Designing a nanobody against a phage integrase

Target, from the phage integrase of Actinobacillus minor: MKIKNAKPKAKDYSLFDGYNLHLLIKPNNSKLWKFIYQSPETGKRIKLSLGKYPFKTLTEAREEARNYYKLLSDGICPKTHLE

Starting binder, a nanobody of 126 residues: QVQLQESGGGLVQAGGSLTLSCAVSGLTSSTNDIGWFRQAPGKEREFVAAIRWSGGSTYYTDSVKGRFTISRDNAKNTVFLQMNSLKPEDTAVYYCAATRLGYGDSDDYEDLFAYWGQGTQVTVSS

Structure prediction before any mutation:
Amino acid sequence: MKIKNAKPKAKDYSLFDGYNLHLLIKPNNSKLWKFIYQSPETGKRIKLSLGKYPFKTLTEAREEARNYYKLLSDGICPKTHLE
Amino acid sequence: QVQLQESGGGLVQAGGSLTLSCAVSGLTSSTNDIGWFRQAPGKEREFVAAIRWSGGSTYYTDSVKGRFTISRDNAKNTVFLQMNSLKPEDTAVYYCAATRLGYGDSDDYEDLFAYWGQGTQVTVSS
């Protein structure tokens, strides 16, 4: 994932880092970590906000995403688990 | 679960300084961010500053950069907002707030703050 070269565009766009981790880049150059998955409980698409780049680093976001990905592999919904 | 209690508000003359404190309890994750917001009479609440509870990285809105400093004392579970060079436009109720992972699905960082204190008044006289 090439965060340093990512520039804002006229519309929202995302960079994908694997393990359902995305970086949402807004036109105002705000960058937000998202974990996006299909709920094993309901089948609905869920987008979890994990925090703001660079305040939350790539390393931290990756660690969290890998943990949530593991929950999914065990059939556990990360959003329900956090609540 | 997370509880926040502000203190240190008051009346101060323009050009003066004031330190706000936020007592924090019930944190369950080192990934929580603690921040300060403010709301002036007749205006929308606005973001001021935030600190990562783990690691201590900070982030400020442009209007306070160079004048305000957010910091923490982990031994006392306290977050501080040092406000220097105060101006009448800094007059507001100041709120301490905390994020929670998974709270809401907004694409705006400021909407991720799930826990709020009751607020403390800061008044800057000319």

The site combines a strand surface around target K34 and S49, a loop carrying K52, F55 and K56, and nearby helical residues such as E60. At the start, the binder's CDR1 and CDR2 gather around target F55, while CDR3 lies along the strands. Numbering is sequential along each chain and follows no antibody scheme. All structures and binding outcomes here are computed predictions, with no assay behind them. Each variant is built on the current lead, the best design so far, and compared with it.

Variant 1. Once Y109->F is introduced in CDR3, predicted binding is about unchanged. The ring still rests against target K52 and F55, though it leaves target L32, so the hydroxyl seems dispensable. The starting design remains the current lead.

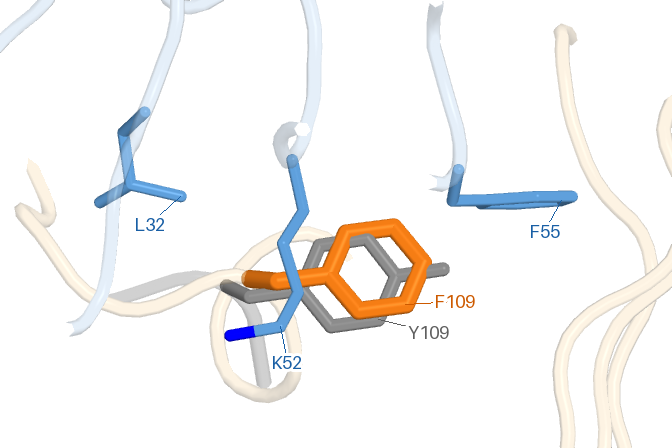
Y109->F beside target L32, K52 and F55, with the old side chain gray, the new one orange and target residues blue. Dashes in these pictures mark polar contacts in a single prediction; the text follows the consensus of the predictions, so the two can differ.

Variant 2. If R52->Y and Y109->F are made, the binder is expected to bind worse, and it has no reliable pose. Y109->F alone is neutral, which points to position 52 in CDR2. The arginine lies against target F55 and K56, hydrogen-bonds to the F55 backbone and forms a salt bridge with E60, something uncharged tyrosine cannot do.

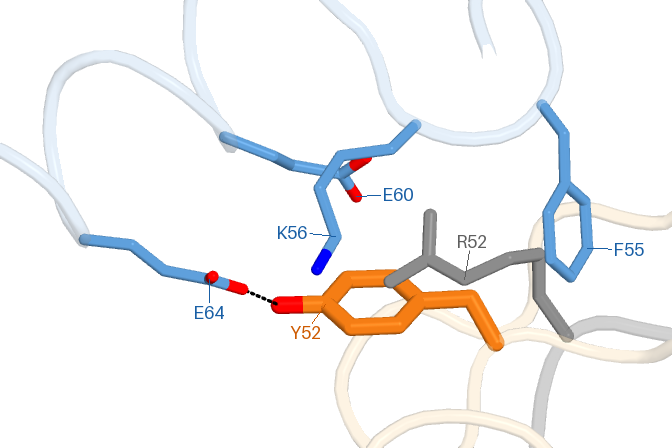
R52->Y with target F55, K56, E60 and E64.

Variant 3. We evaluate T58->V in CDR2 with D105->E in CDR3. This binder is predicted to bind more strongly and becomes the current lead. Position 58 only grazes target F55 either way. D105 makes little contact, whereas E105 forms a salt bridge with target K79 and hydrogen bonds with K34 and the K47 backbone. Glutamate's extra reach is the likely benefit, though neither substitution is tested alone.

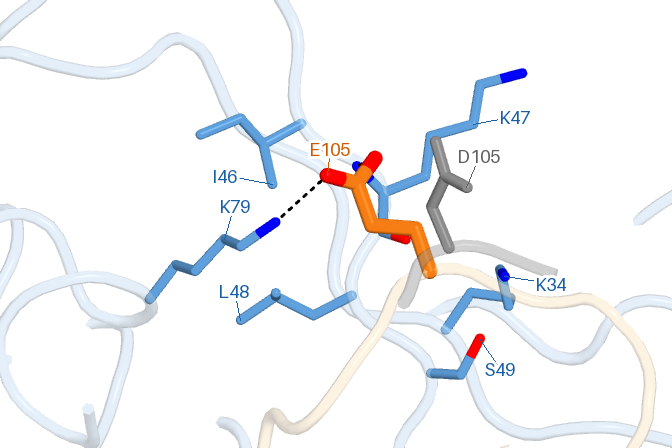
D105->E with target K34, I46, K47, L48, S49 and K79.

Variant 4. Once S57->I is introduced in CDR2, the binder becomes far weaker in prediction and cannot be placed with confidence. The serine sits against target F55. A branched, nonpolar side chain may fit poorly there, even next to an aromatic ring.

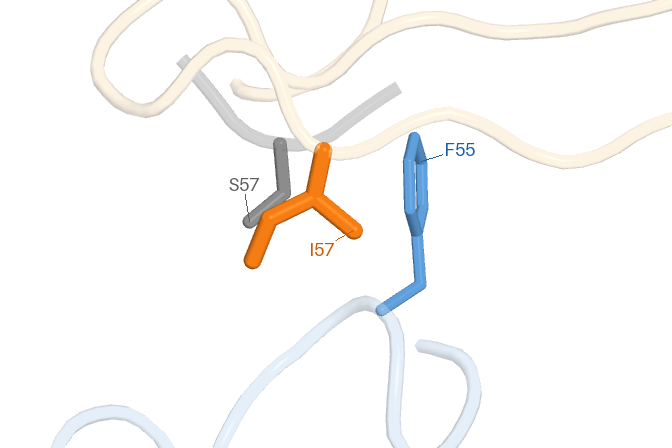
S57->I beside target F55.

Variant 5. If A50->L, Y59->I, G102->L and S106->L are made, modelled binding is much worse, with no dependable pose. In the current lead, A50 and Y59 touch target F55, G102 skims the strand at L48 and S49, and the S106 backbone bonds to S49. Three small residues become leucines, so crowding is plausible, but no single culprit can be named.

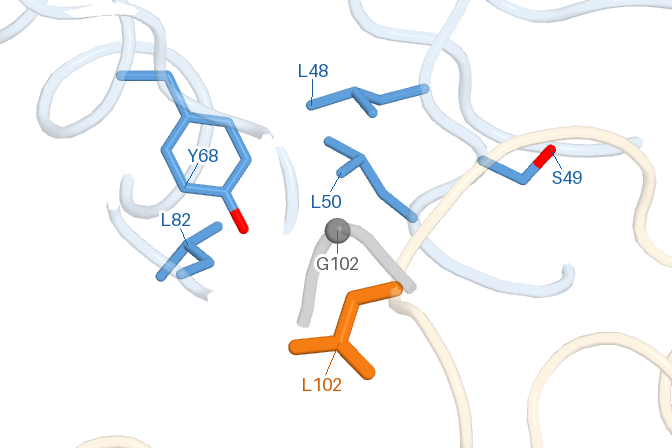
G102->L, laid onto the earlier design's pose, with target L48, S49, L50, Y68 and L82.

Variant 6. Next come S54->K, S57->N, Y59->I and Y109->F. This binder is predicted to bind more strongly, and all four pass into the new current lead. N57 keeps the contact with target F55 and adds a hydrogen bond to its backbone, which suits a polar amide. I59 and F109 still lie against target K52 and F55, and position 54 stays marginal to E60. The new bond may explain the gain, but it is not isolated.

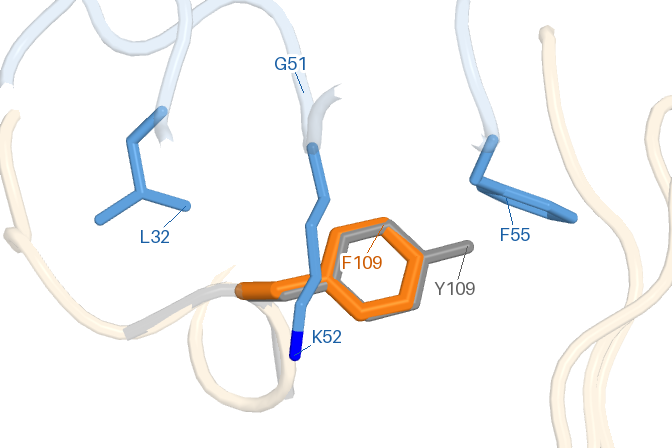
Y109->F with target L32, G51, K52 and F55.

Variant 7. Once L101->T is introduced in CDR3, the binder is predicted to be neither tighter nor weaker. Leucine rests on target E64 and Y68. Threonine hydrogen-bonds to E64 and, through its backbone, to Y68. Polar bonds apparently just offset the smaller nonpolar surface, and L101 stays.

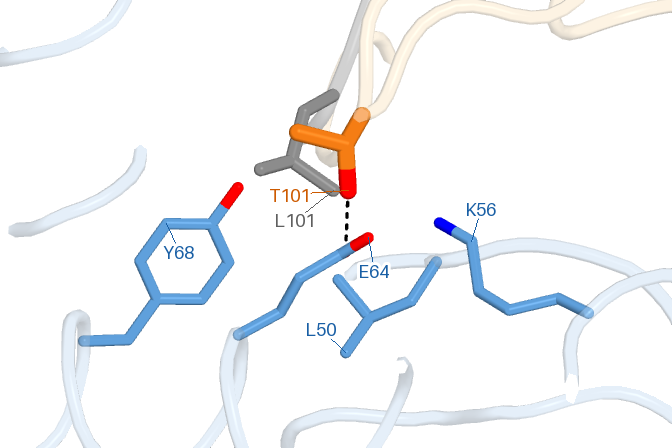
L101->T with target L50, K56, E64 and Y68.

Variant 8. If E105->T and L112->T are made in CDR3, the binder is expected to bind far worse. T105 holds no lasting contact, giving up the salt bridge to target K79 and the contacts with K34 and I46 to L48. T112 only brushes target S49, binder G104 loses its backbone bond to S49, and binder L101 shifts from target E64 to L50 and L82. The shorter side chains seem to loosen the loop.

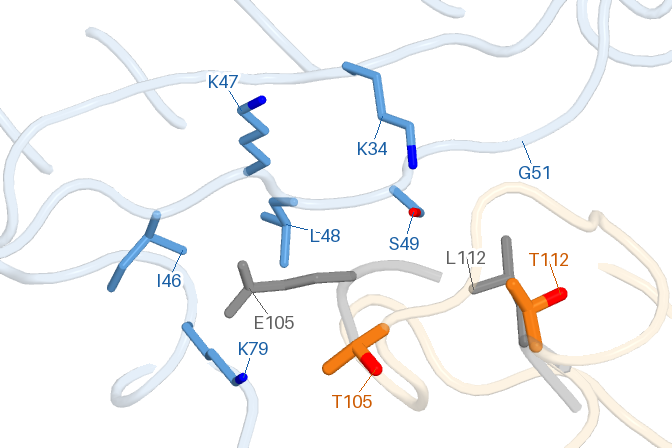
E105->T and L112->T with target K34, I46 to S49, G51 and K79.

Variant 9. We evaluate S30->N, N32->A and D33->G in CDR1 with I51->N in CDR2. Predicted binding falls far below the current lead's, and the pose is uncertain. Of the original four, only D33 has substantial contact, with target F55. Glycine removes that side chain, and replacing I51 might disturb the nanobody's own fold.

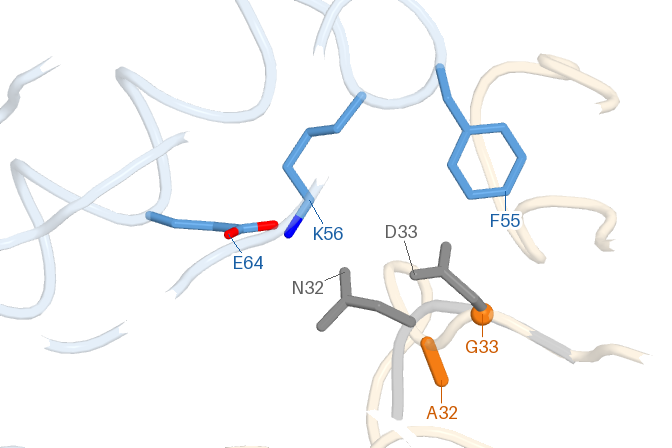
D33->G and N32->A, laid onto the earlier design's pose, with target F55, K56 and E64.

Variant 10. Once R52->V is introduced, the binder becomes much weaker in prediction, with no trustworthy pose. This substitution isolates the arginine. Its long chain against target F55 and K56 and its salt bridge to E60 appear to outweigh any repulsion from K56, and valine has neither the length nor the charge.

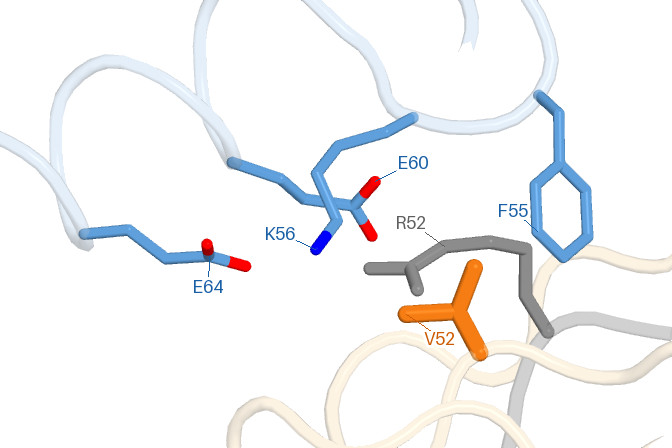
R52->V with target F55, K56, E60 and E64.

Variant 11. If R52->F, I59->L, R100->N and G104->Q are made, computed binding is far worse and no clear pose emerges. Phenylalanine cannot pair with target E60, and glutamine may strain the backbone where G104 bonds to target S49. The effects of changing I59, against target K52 and F55, and R100, at the fringe near E83, cannot be separated out.

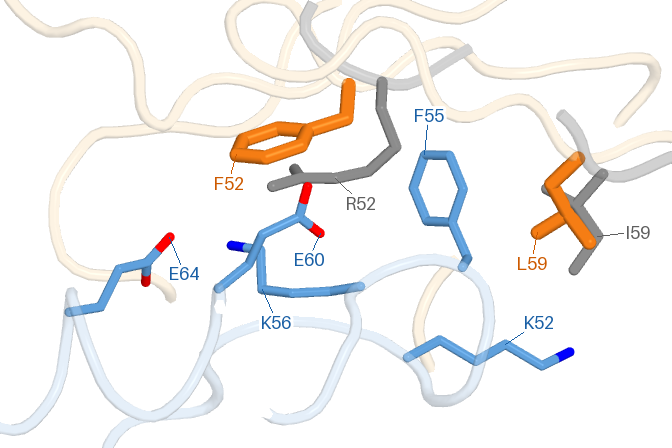
R52->F and I59->L with target K52, F55, K56, E60 and E64.

Variant 12. Now consider R52->E, V58->T, S106->D and D107->Y. This binder is predicted to bind far more weakly and lacks a convincing pose. Two salt-bridge partners go at once, R52 for target E60 and D107 for target K34. A glutamate at 52 would probably repel E60, though the other substitutions may contribute.

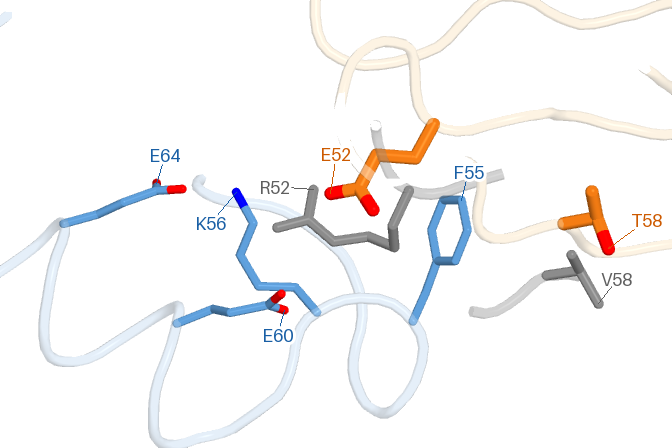
R52->E and V58->T with target F55, K56, E60 and E64.

Variant 13. Once N32->Q and R52->D are introduced, the binder becomes far weaker in prediction. D52 still touches target F55 but loses K56 and E60, and Q32 finds no stable partner where asparagine had faint contacts. Binder A50 also leaves target F55, L101 leaves E64, and E105 loses its bond to the K47 backbone. The disruption thus seems to spread across the interface.

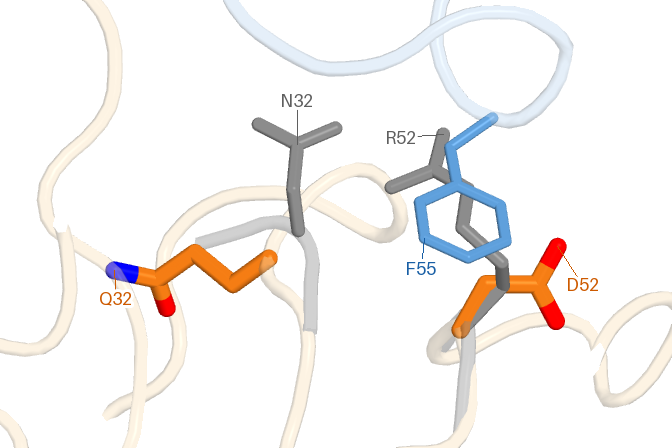
R52->D and N32->Q near target F55, with the old binder laid onto the new pose.

Variant 14. If D33->L, K54->R, L101->D and S106->F are made, the binder is expected to bind much worse, and its placement is unreliable. D33 loses its charge beside target F55, an acid replaces the leucine facing target E64, and a large ring arrives where S106 bonds to target S49. Repulsion and crowding are both possible causes.

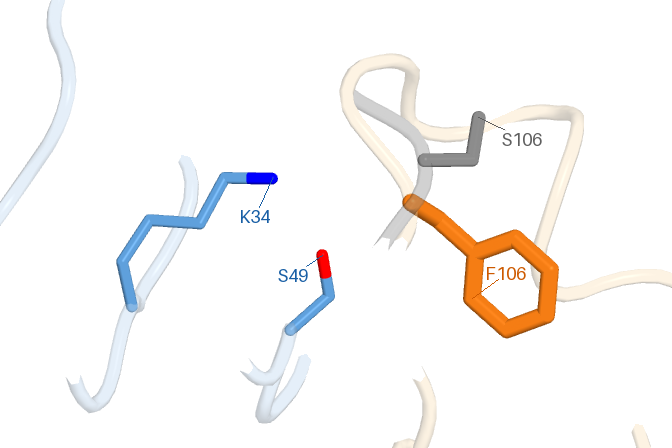
S106->F with target K34 and S49.

Variant 15. We evaluate D33->L, R52->Y, N57->L and E105->D. Predicted binding is far weaker than the current lead's, with no settled pose. The variant removes the charge that pairs with target E60 and the amide that bonds to the F55 backbone, and it shortens the acid that reaches K79. Any of these could matter.

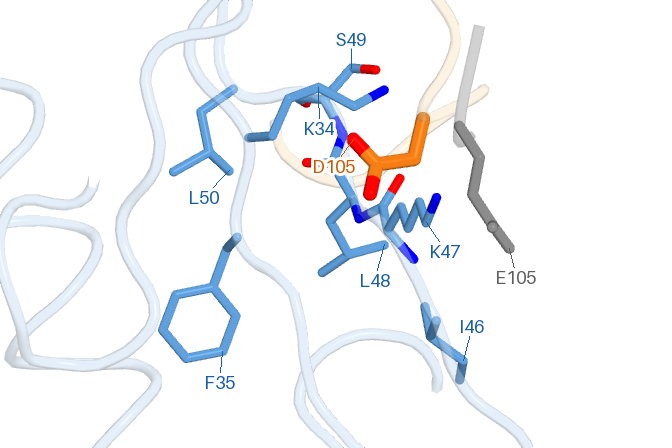
E105->D, laid onto the earlier design's pose, with target K34, F35 and I46 to L50.

Variant 16. Once N32->D is introduced in CDR1, the binder is predicted to be tighter and becomes the current lead. Asparagine only grazes target K56 and E64. Aspartate, nearly identical in shape, forms a salt bridge with K56, which apparently outweighs the like charge of E64 nearby. Binder R100 also gains a hydrogen bond to the backbone of target L82.

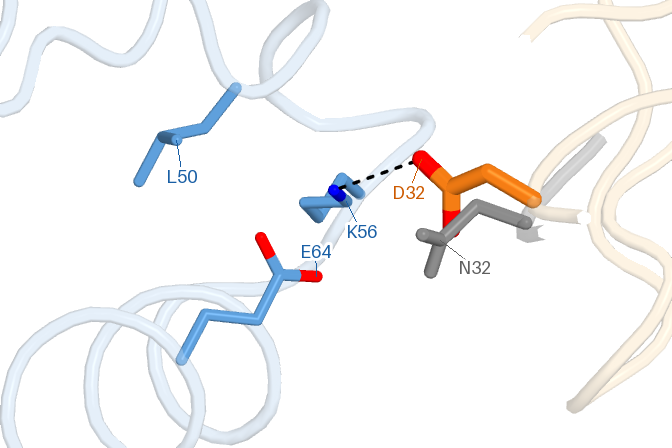
N32->D with target L50, K56 and E64.

Variant 17. If A50->S, R52->T, L101->I and E105->Q are made, modelled binding is far worse and the pose is in doubt. Glutamine keeps the length of E105 but lacks its charge for target K79. Since R52 is also lost, which is costly on its own, we learn little about the other three substitutions.

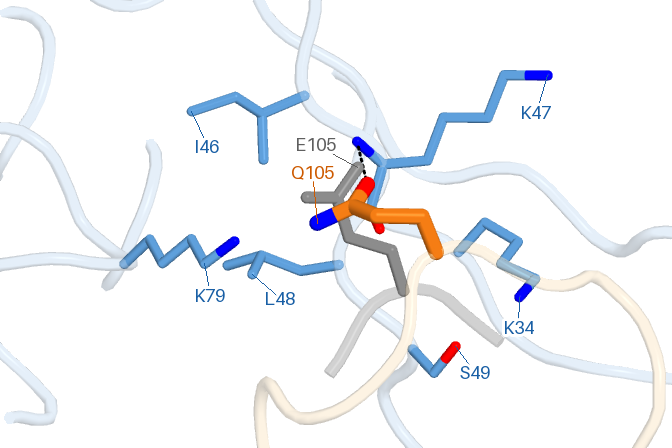
E105->Q with target K34, I46 to S49 and K79.

Variant 18. Consider F109->E with L112->R in CDR3. This binder is predicted to bind much more weakly. E109 keeps target K52 but loses F55, while R112 touches target S49 and G51. Binder D107 gains a salt bridge with target K26, but hydrogen bonds from binder R100, G104 and E105 to target L82, S49 and K34, respectively, disappear. Two charges seem poor replacements for this nonpolar packing.

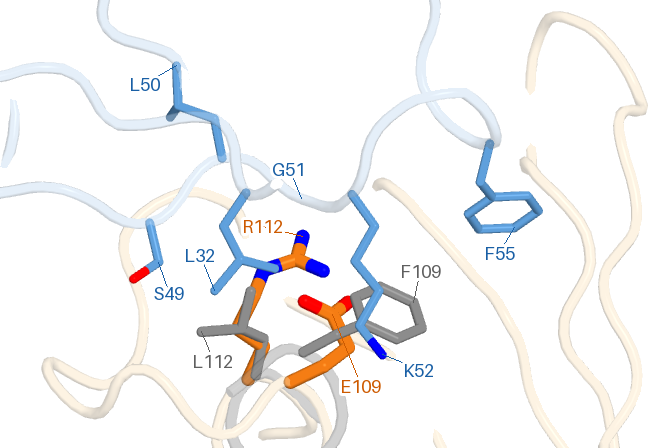
F109->E and L112->R with target L32, S49 to K52 and F55.

Variant 19. Once L101->T is introduced, now alongside D32, the binder becomes weaker in prediction. Leucine here only skims target K56, E64, Y68 and L82, while threonine again hydrogen-bonds to E64. Binder G102 gains a backbone bond to target S49, but E105 loses its own, and R100 loses its bond to target L82. A substitution that was neutral in variant 7 now carries a cost, perhaps by rearranging CDR3.

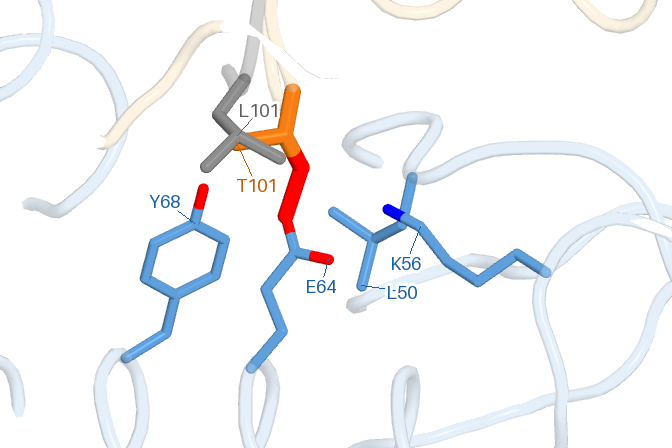
L101->T with target L50, K56, E64 and Y68.

The best design overall is variant 16, carrying N32->D, S54->K, S57->N, T58->V, Y59->I, D105->E and Y109->F. It is predicted to bind far better than the starting design, with a confidently modelled interface.

Final sequence: QVQLQESGGGLVQAGGSLTLSCAVSGLTSSTDDIGWFRQAPGKEREFVAAIRWKGGNVIYTDSVKGRFTISRDNAKNTVFLQMNSLKPEDTAVYYCAATRLGYGESDDFEDLFAYWGQGTQVTVSS

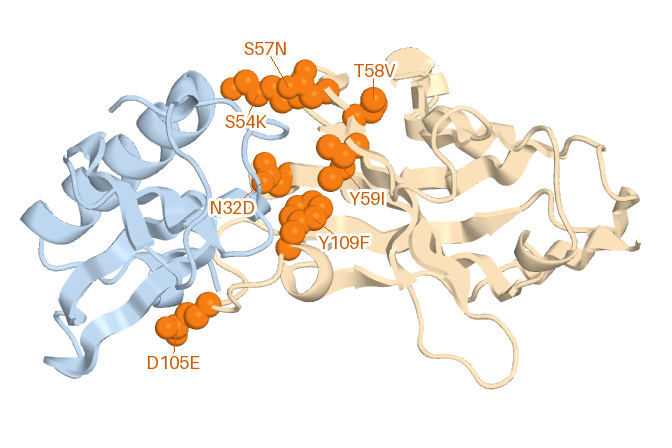
The final complex, with the target pale blue, the binder pale orange and side chains that differ from the start as orange spheres.

The predictions favor a binder that surrounds target F55 and matches the charges around it. Binder D33, A50, R52, N57, I59 and F109 enclose that residue. Position 52 has the strongest case: it calls for arginine reaching target E60, and every variant replacing it is predicted to bind worse. Position 57 favors a small polar residue, and 109 an aromatic ring, with or without a hydroxyl.

The target's lysines favor well-placed acids: binder D32 for K56, E105 for K79, D107 for K34 and D108 for K26. Of these, only D32 is tested alone. Along the strand, binder G104, E105 and S106 make backbone hydrogen bonds with target S49, and L112 packs against it. The predictions argue against isoleucine at 57 and, in the final design, threonine at 101. Less directly, from combined substitutions, they discourage enlarging the small residues at 102, 104 and 106, shortening or neutralizing E105, and putting charges at 109 and 112.